The target was an ABC transporter from Coriobacteriia.

Target sequence: MRELSIFIDESGSDGLDGSYYLLALVLHEQGDSLERAIAQYEQSLRDKGLPNAPLHTTPLLYHKKGYEGMDEETRKRLLSSFRVFFRHLPIRHACLALDTKEFTSPDDVMVGMRRSLVDFMFDHLEYLQGFDDIKVYYDDGQNSIARAIHGAVEYVLSKNAVILKKAPPADYRLGQAADYICTVELAALRYRDKRTTATGEKFFGSWSRFRRGVLKEVRAKRM

Starting minibinder sequence: MSEEERRRERIRLYAAALRNIKKAVEYSRRKGIEIEISDELLEAVERLPDDPDEALRFVSENEDEIRELLEANEEHLDRLFELAKLIAKEYLNS

Co-folded model of the target and the binder:
Amino acid sequence: MRELSIFIDESGSDGLDGSYYLLALVLHEQGDSLERAIAQYEQSLRDKGLPNAPLHTTPLLYHKKGYEGMDEETRKRLLSSFRVFFRHLPIRHACLALDTKEFTSPDDVMVGMRRSLVDFMFDHLEYLQGFDDIKVYYDDGQNSIARAIHGAVEYVLSKNAVILKKAPPADYRLGQAADYICTVELAALRYRDKRTTATGEKFFGSWSRFRRGVLKEVRAKRM
Amino acid sequence: MSEEERRRERIRLYAAALRNIKKAVEYSRRKGIEIEISDELLEAVERLPDDPDEALRFVSENEDEIRELLEANEEHLDRLFELAKLIAKEYLNS
């Protein structure tokens, strides 16, 4: 029996303030064990004296929400440990990204995202049909996106195999990977559009350094 | 991968293909769009059960016939799948 897990996280919103709206899908074949990668990551945290807490990449970068007491060097070491962990993850991913300023309303942004989901499913139809079951893990924050994901799996894949279990991203390492991918791909859009932040440049460096390093590593797993 | 696992994957792929073709046929009839597939493939998609488990059984019991029908109509499948994609986009945004 072959099972696929899809962990989903989003960045931004359907608001039309000139921002981006991203949906990261992390695909994990259940036959590929996570145990070794997780053990190595947790050992790295112990060896460096770093907390074994769920990683929240954007707050880590911007010194927010639980990271206020952690200095920049420690935050860089923590991100470095997660970067190594990400490299060893047996996953593939896709990131569906929209520039909200190209739309006339929040409803149109959501239509665009739902259409991007359909495109993704058809672009990878043969791969997705290789599985007996597909389980989708998505936080409850965007009910319309959750319904669209469920509908896309059921309608496009023509199988009654979705057992949707709500899983907080913080409780699963792959949810943390989805969050990480959203942050990296958002940075890539900011570099492309010359809208980088001082914080982004501090952690990722120049476009050339970012492109050849973190971005290349993330995109090496893109499907 | 065992031979049985490979066969199960093929059956799922064929069932999904037939389901999408069936949706494209139904939409085309409703919209007056001309589609090109053999009468034999058309008959097979109309016989496909709606229930997913029954559909897999149908495909499993007719695997060779369905494979041959899909191969014989291969030149038309891309257009049918693009139509199925359009239908899915309309469905999810309705």

Every structure and binding outcome described here came from computation rather than from experimental measurement.

## Design 1: L92Y

Predicted affinity for the target fell sharply following L92Y, relative to the starting sequence, which remained the working design. Leu92, on binder helix 3, had rested against target Val118, Gly151 and Ala152, whereas the tyrosine variant could not be placed reliably on the target. Glycine and alanine let a neighbouring side chain approach the helix backbone closely, so this patch may have suited leucine better than a longer, rigid ring with a polar tip.

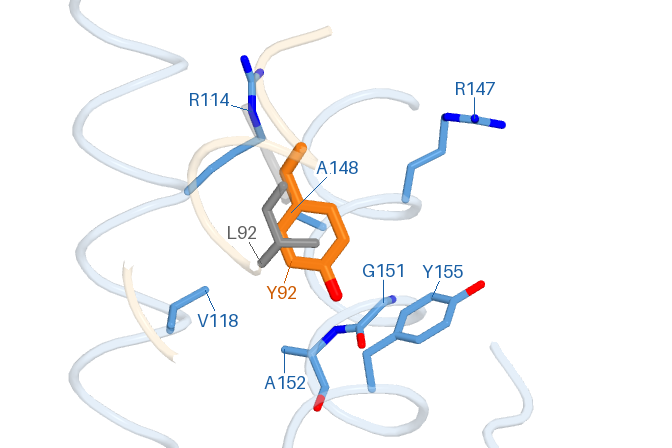
The L92Y site, with the old side chain in gray, the new one in orange and target residues, including Val118, Gly151 and Ala152, in blue. Dashes in these pictures mark polar contacts in a single prediction; some don't hold up in repeat predictions, and the text doesn't count them.

## Design 2: K85E

When the binder carried K85E, the complex was predicted to form far less readily, and the substitution was dropped. Lys85, on binder helix 3, had lain against target Phe122, as the long hydrocarbon stem of lysine allows. No dependable binding mode emerged for the variant. Glutamate has a shorter stem, and its negative charge may also have been unwelcome near target Asp119.

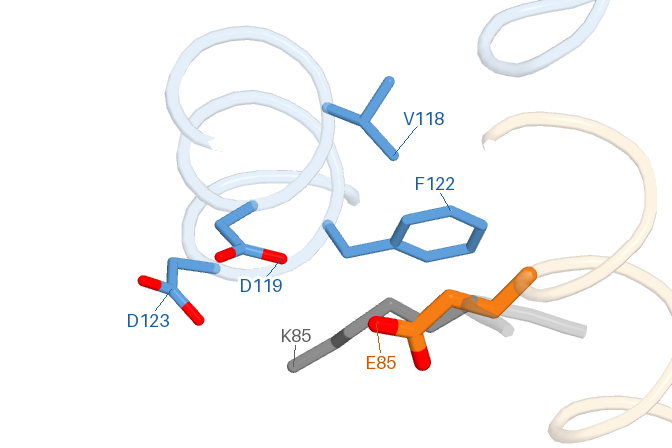
K85E shown with target Val118, Asp119, Phe122 and Asp123.

## Design 3: R19K and Y91Q

With R19K and Y91Q, modelled binding weakened greatly, and neither was kept. Arg19, on binder helix 1, had only grazed target Ser158, while Tyr91, on helix 3, had packed against target Tyr155. Loss of that aromatic pairing was a plausible cause, but the variant's position on the target was uncertain and the substitutions were not tested separately.

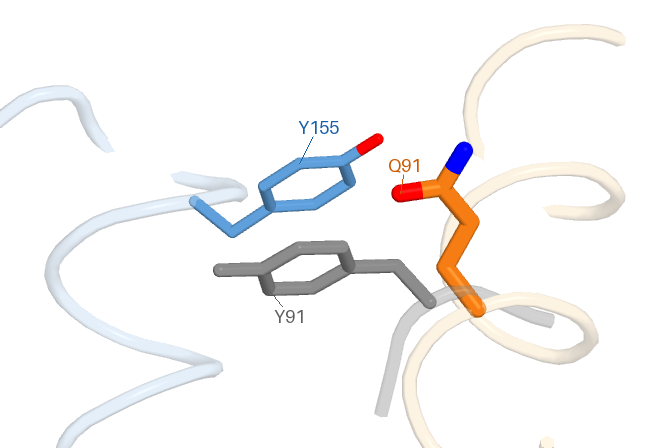
Y91Q shown with target Tyr155.

## Design 4: R8K

Following R8K, the binder was expected to hold the target about as tightly as the working design, which was left unchanged. Arg8, on binder helix 1, had formed a salt bridge with target Asp132, and lysine formed the same bridge. Either positively charged side chain appeared adequate here.

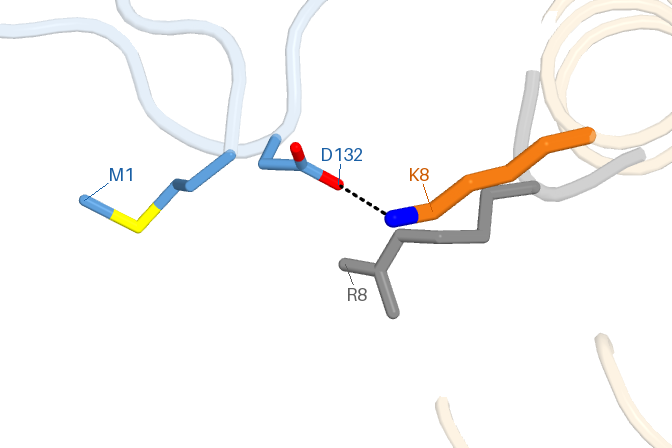
R8K shown with target Met1 and Asp132.

## Design 5: R19K and Y91D

Computed affinity decreased following R19K and Y91D, and the pair was set aside. The variant had no well-defined placement, leaving unknown the fate of the marginal contact between binder Arg19 and target Ser158. Aspartate, short and charged, was probably a poor replacement for the ring of binder Tyr91 against target Tyr155. As in design 3, however, a contribution from R19K could not be excluded.

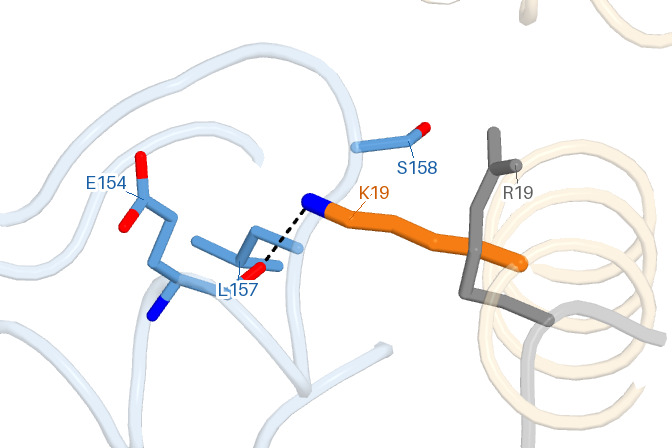
R19K shown with target Glu154, Leu157 and Ser158.

## Design 6: K85Y and K89N

When the binder underwent K85Y and K89N, the complex was predicted to form less readily, so both lysines stayed. Binder Lys85 had contacted target Phe122, and binder Lys89, one helical turn along, had lain against target Arg115 and Val118 while forming a salt bridge with Asp119. The new contacts could not be assigned with confidence. Asparagine lacks the reach and charge of lysine, which may have mattered, although either substitution could have caused the loss.

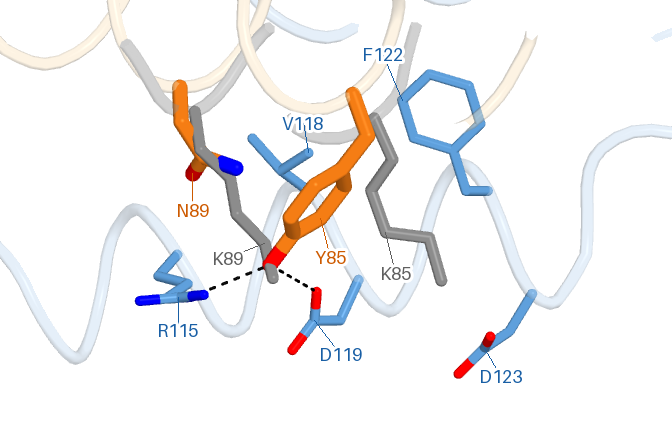
K85Y and K89N shown with target residues including Arg115, Val118, Asp119 and Phe122.

## Design 7: L13K and A88L

With L13K and A88L, predicted binding became much weaker, and both were discarded. Leu13, on binder helix 1, had packed against target Glu126 and Gln129, and Ala88, on helix 3, against target Val118 and Tyr155. The variant yielded no trustworthy arrangement of the two chains. Leucine may have crowded a space that fitted alanine, lysine may have packed less well at position 13, or both effects may have operated.

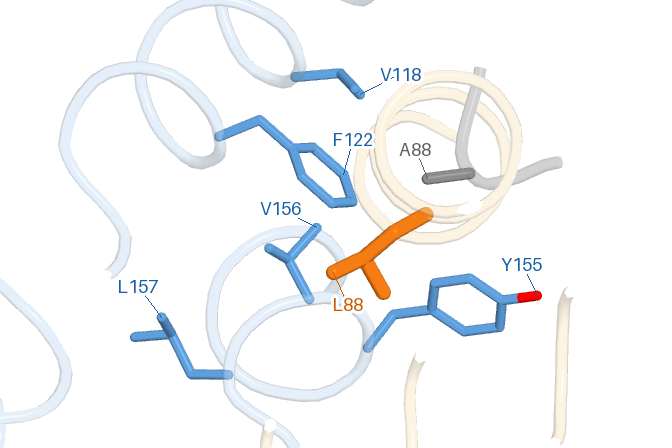
A88L, with the variant laid onto the earlier design's pose, shown with target residues including Val118, Phe122 and Tyr155.

## Design 8: M1D

Following M1D, the binder was predicted to bind about as tightly as the working design, and the substitution was not adopted. Met1, in the binder's N-terminal loop, had only brushed target Arg2, and aspartate made no persistent target contact. An opposite charge on a probably mobile chain end thus seemed insufficient to establish a salt bridge.

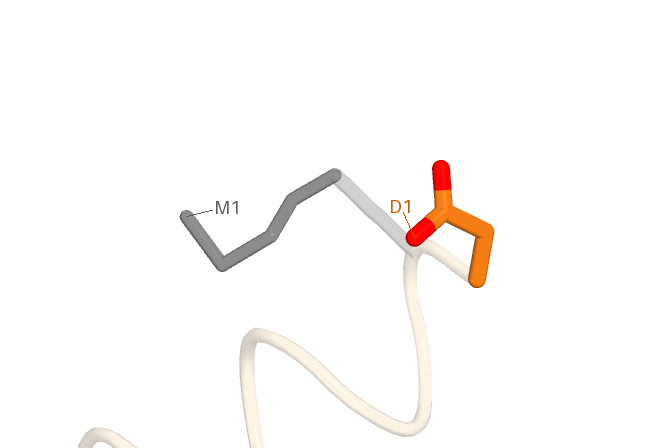
M1D, with the old binder laid onto the new pose and no target residue near enough to be drawn.

## Design 9: K85F

Modelled affinity dropped steeply following K85F, and binder Lys85 was retained. Phenylalanine might in principle have stacked on target Phe122, where the lysine had lain, but the variant could not be positioned reliably and the contacts gave no explanation. Together with design 2, the result suggested that lysine's combination of length, flexibility and positive charge suited this site.

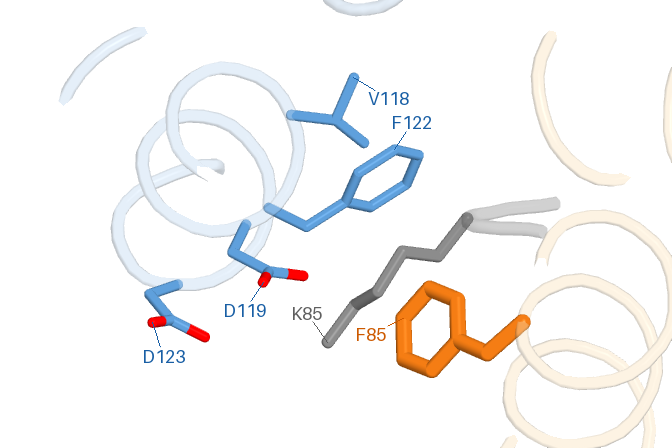
K85F, with the variant laid onto the earlier design's pose, shown with target Val118, Asp119, Phe122 and Asp123.

## Design 10: K23H

When the binder carried K23H, the complex was predicted to form far more readily, and this variant became the working design. Lys23, on binder helix 1, had packed against target Tyr155 and hydrogen-bonded to its backbone. Histidine kept the packing but lost the hydrogen bond. Elsewhere, binder Asn20 gained a hydrogen bond to the backbone of target Val156, binder Pro52 met target Ser158, and binder Lys89 came near the like-charged target Arg115. The compact ring may have let helix 1 settle more favorably, so that the benefit arose partly at neighbouring positions.

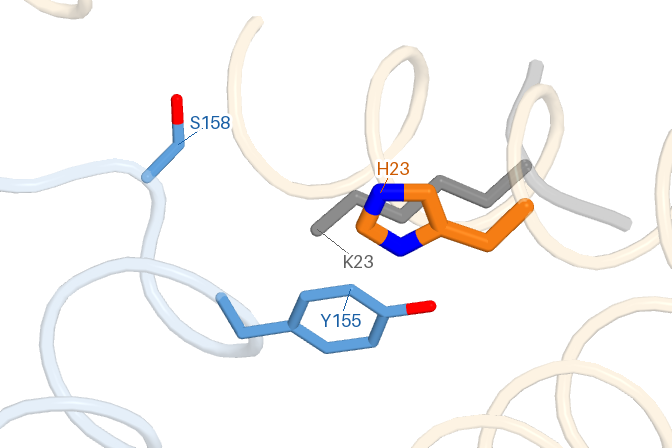
K23H shown with target Tyr155 and Ser158.

## Design 11: E9N and L92E

With E9N and L92E, computed binding weakened severely, and neither was carried forward. In the working design, binder Glu9 had rested on target Gly130. Binder Leu92 had covered target Val118, Gly151 and Ala152 and made a backbone hydrogen bond to target Arg114. No reliable complex was obtained for the variant. Placing a carboxylate on that nonpolar patch was probably costly, although its effect could not be separated from that of E9N.

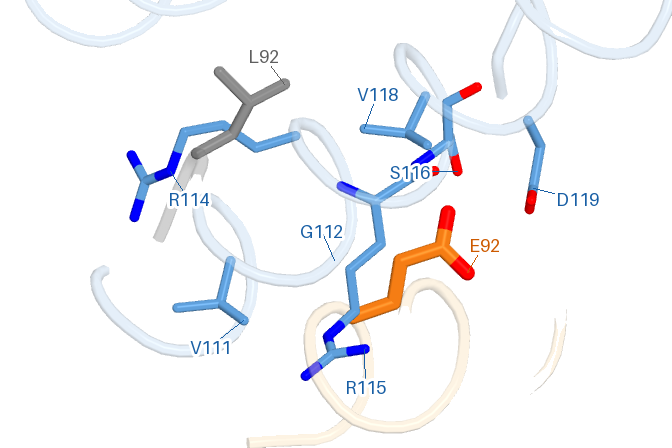
L92E, with the variant laid onto the earlier design's pose, shown with target residues including Arg114, Arg115 and Val118.

## Design 12: A17M and K89Y

Following A17M and K89Y, the binder was expected to bind much more tightly, and both substitutions joined K23H in the working design. Ala17, on binder helix 1, had made no lasting target contact, while methionine just reached target Leu125. Binder Tyr89 preserved the packing against target Arg115 and Val118, and replaced the salt bridge to Asp119 with packing and a hydrogen bond. It also removed a positive charge from beside target Arg115.

Binder Glu9 gained a salt bridge with target Arg2 and binder Leu13 gained contact with target Leu125, while binder Arg19 and Pro52 ceased to pack against target Ser158. Broader packing and relief of charge repulsion could have explained the gain, but neither substitution was examined alone.

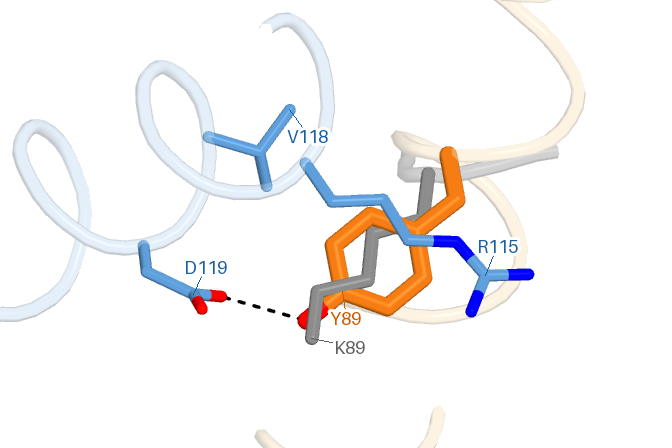
K89Y shown with target Arg115, Val118 and Asp119.

## Design 13: K85V and Y91M

Predicted affinity declined following K85V and Y91M, and the working design stood. Binder Val85 still met target Phe122 and binder Met91 still met target Tyr155, to which binder His23 gained a hydrogen bond. The contacts therefore did not account for the decline. Valine's low helix propensity or the loss of the aromatic ring at position 91 may have contributed.

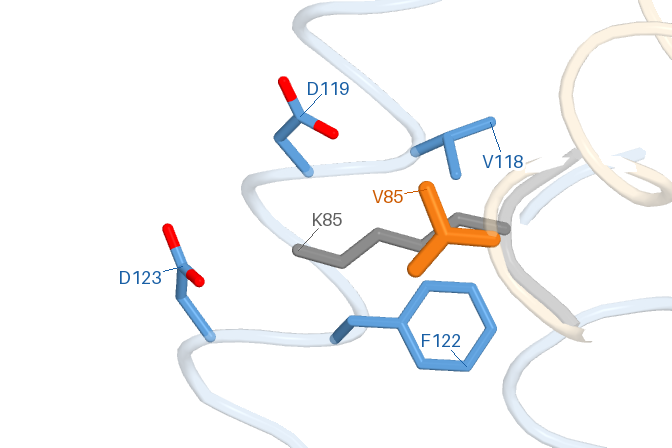
K85V shown with target Val118, Asp119, Phe122 and Asp123.

## Design 14: L13K and R19Q

When the binder underwent L13K and R19Q, the complex was expected to form much less readily, and the pair was rejected. Binder Leu13 had nestled against target Leu125, Glu126 and Gln129, and lysine exchanged that packing for a salt bridge with Glu126. Binder Gln19, like the arginine before it, only skimmed target Ser158. Binder Pro52 regained contact with target Ser158, but binder Phe81 lost its packing against target Phe122. The ion pair probably failed to repay the lost nonpolar contact, although R19Q may have shared in the effect.

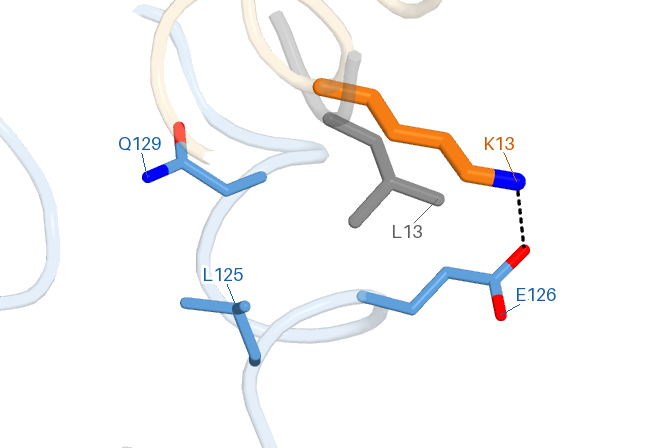
L13K shown with target Leu125, Glu126 and Gln129.

## Design 15: I87F

With I87F, modelled binding weakened, and the substitution was not kept. Ile87, on binder helix 3, had made only glancing contact with target Tyr155, whereas phenylalanine packed against it. Binder Lys85 gained a salt bridge with target Asp119, and binder Leu92 traded contact with target Ala148 for Val118. These apparently favorable contacts left the result unexplained, though the bulky ring may have disturbed the seating of the helix.

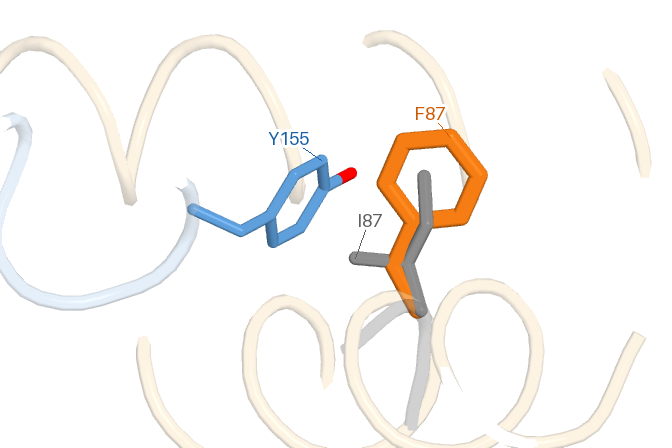
I87F shown with target Tyr155.

## Design 16: I87A and N93E

Following I87A and N93E, the binder was predicted to bind more tightly, and both entered the working design. Binder Ala87, like isoleucine, scarcely reached target Tyr155. Near the end of binder helix 3, Asn93 had packed against target Val111 and Arg114 and hydrogen-bonded to the latter, while glutamate instead formed a salt bridge with target Arg115. Binder Tyr91 gained contact with target Gly151, and binder Leu92 gained target Val118 but lost Ala152. The new charge pair, reduced bulk at position 87, or both may have produced the improvement.

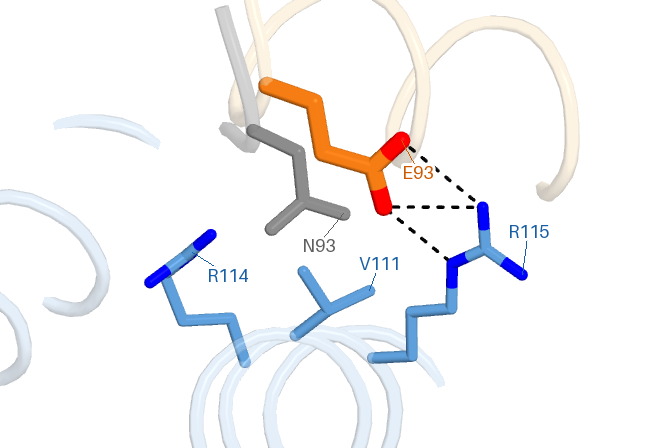
N93E shown with target Val111, Arg114 and Arg115.

## Final design and predicted preferences

Design 16 was the best overall, carrying A17M, K23H, I87A, K89Y and N93E. Its interface was modelled with confidence, and its predicted binding was far stronger than that of the starting binder.

Final sequence: MSEEERRRERIRLYAAMLRNIKHAVEYSRRKGIEIEISDELLEAVERLPDDPDEALRFVSENEDEIRELLEANEEHLDRLFELAKLAAYEYLES

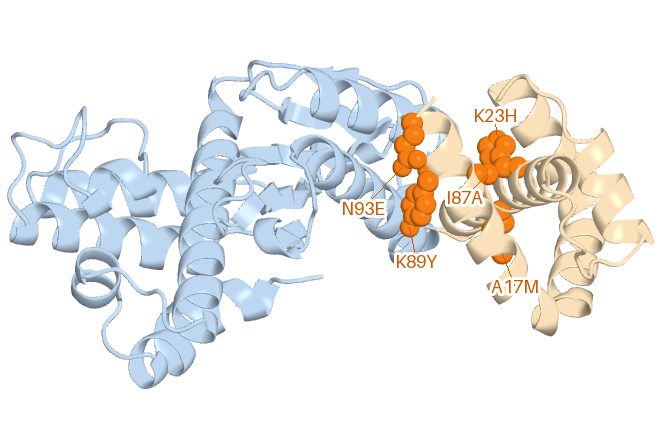
The whole final complex, with the target in pale blue, the binder in pale orange and side chains that differ from the start as orange spheres.

The predictions favored a binder whose helices 1 and 3 covered the target's nonpolar surface around Val118, Phe122 and Tyr155. On binder helix 3, this meant Phe81, a small Ala84 and a long, flexible Lys85 against target Phe122, a small Ala88 against target Val118 and Tyr155, an aromatic Tyr91 against target Tyr155, and an aliphatic Leu92 over target Val118 and Gly151. A neutral, hydrogen-bonding Tyr89 and an acidic Glu93 on the binder complemented target Asp119 and Arg115, although each was introduced alongside another substitution.

On binder helix 1, the predictions favored a hydrophobic Leu13 against target Leu125 and histidine over lysine at position 23, with Asn20 bonding to the backbone of target Val156. Binder Glu9 and Arg12 paired with target Arg2 and Asp132, respectively, and Arg12, which was never varied, also bonded to the target backbone from Gln129 to Phe131. Binder positions 1 and 8 tolerated the substitutions tried.

The predictions disfavored tyrosine at binder position 92, glutamate or phenylalanine at 85, and phenylalanine at 87. On the less direct evidence of paired substitutions, they also argued against lysine at 13, added bulk at 88, loss of the ring at 91 and a negative charge at 92.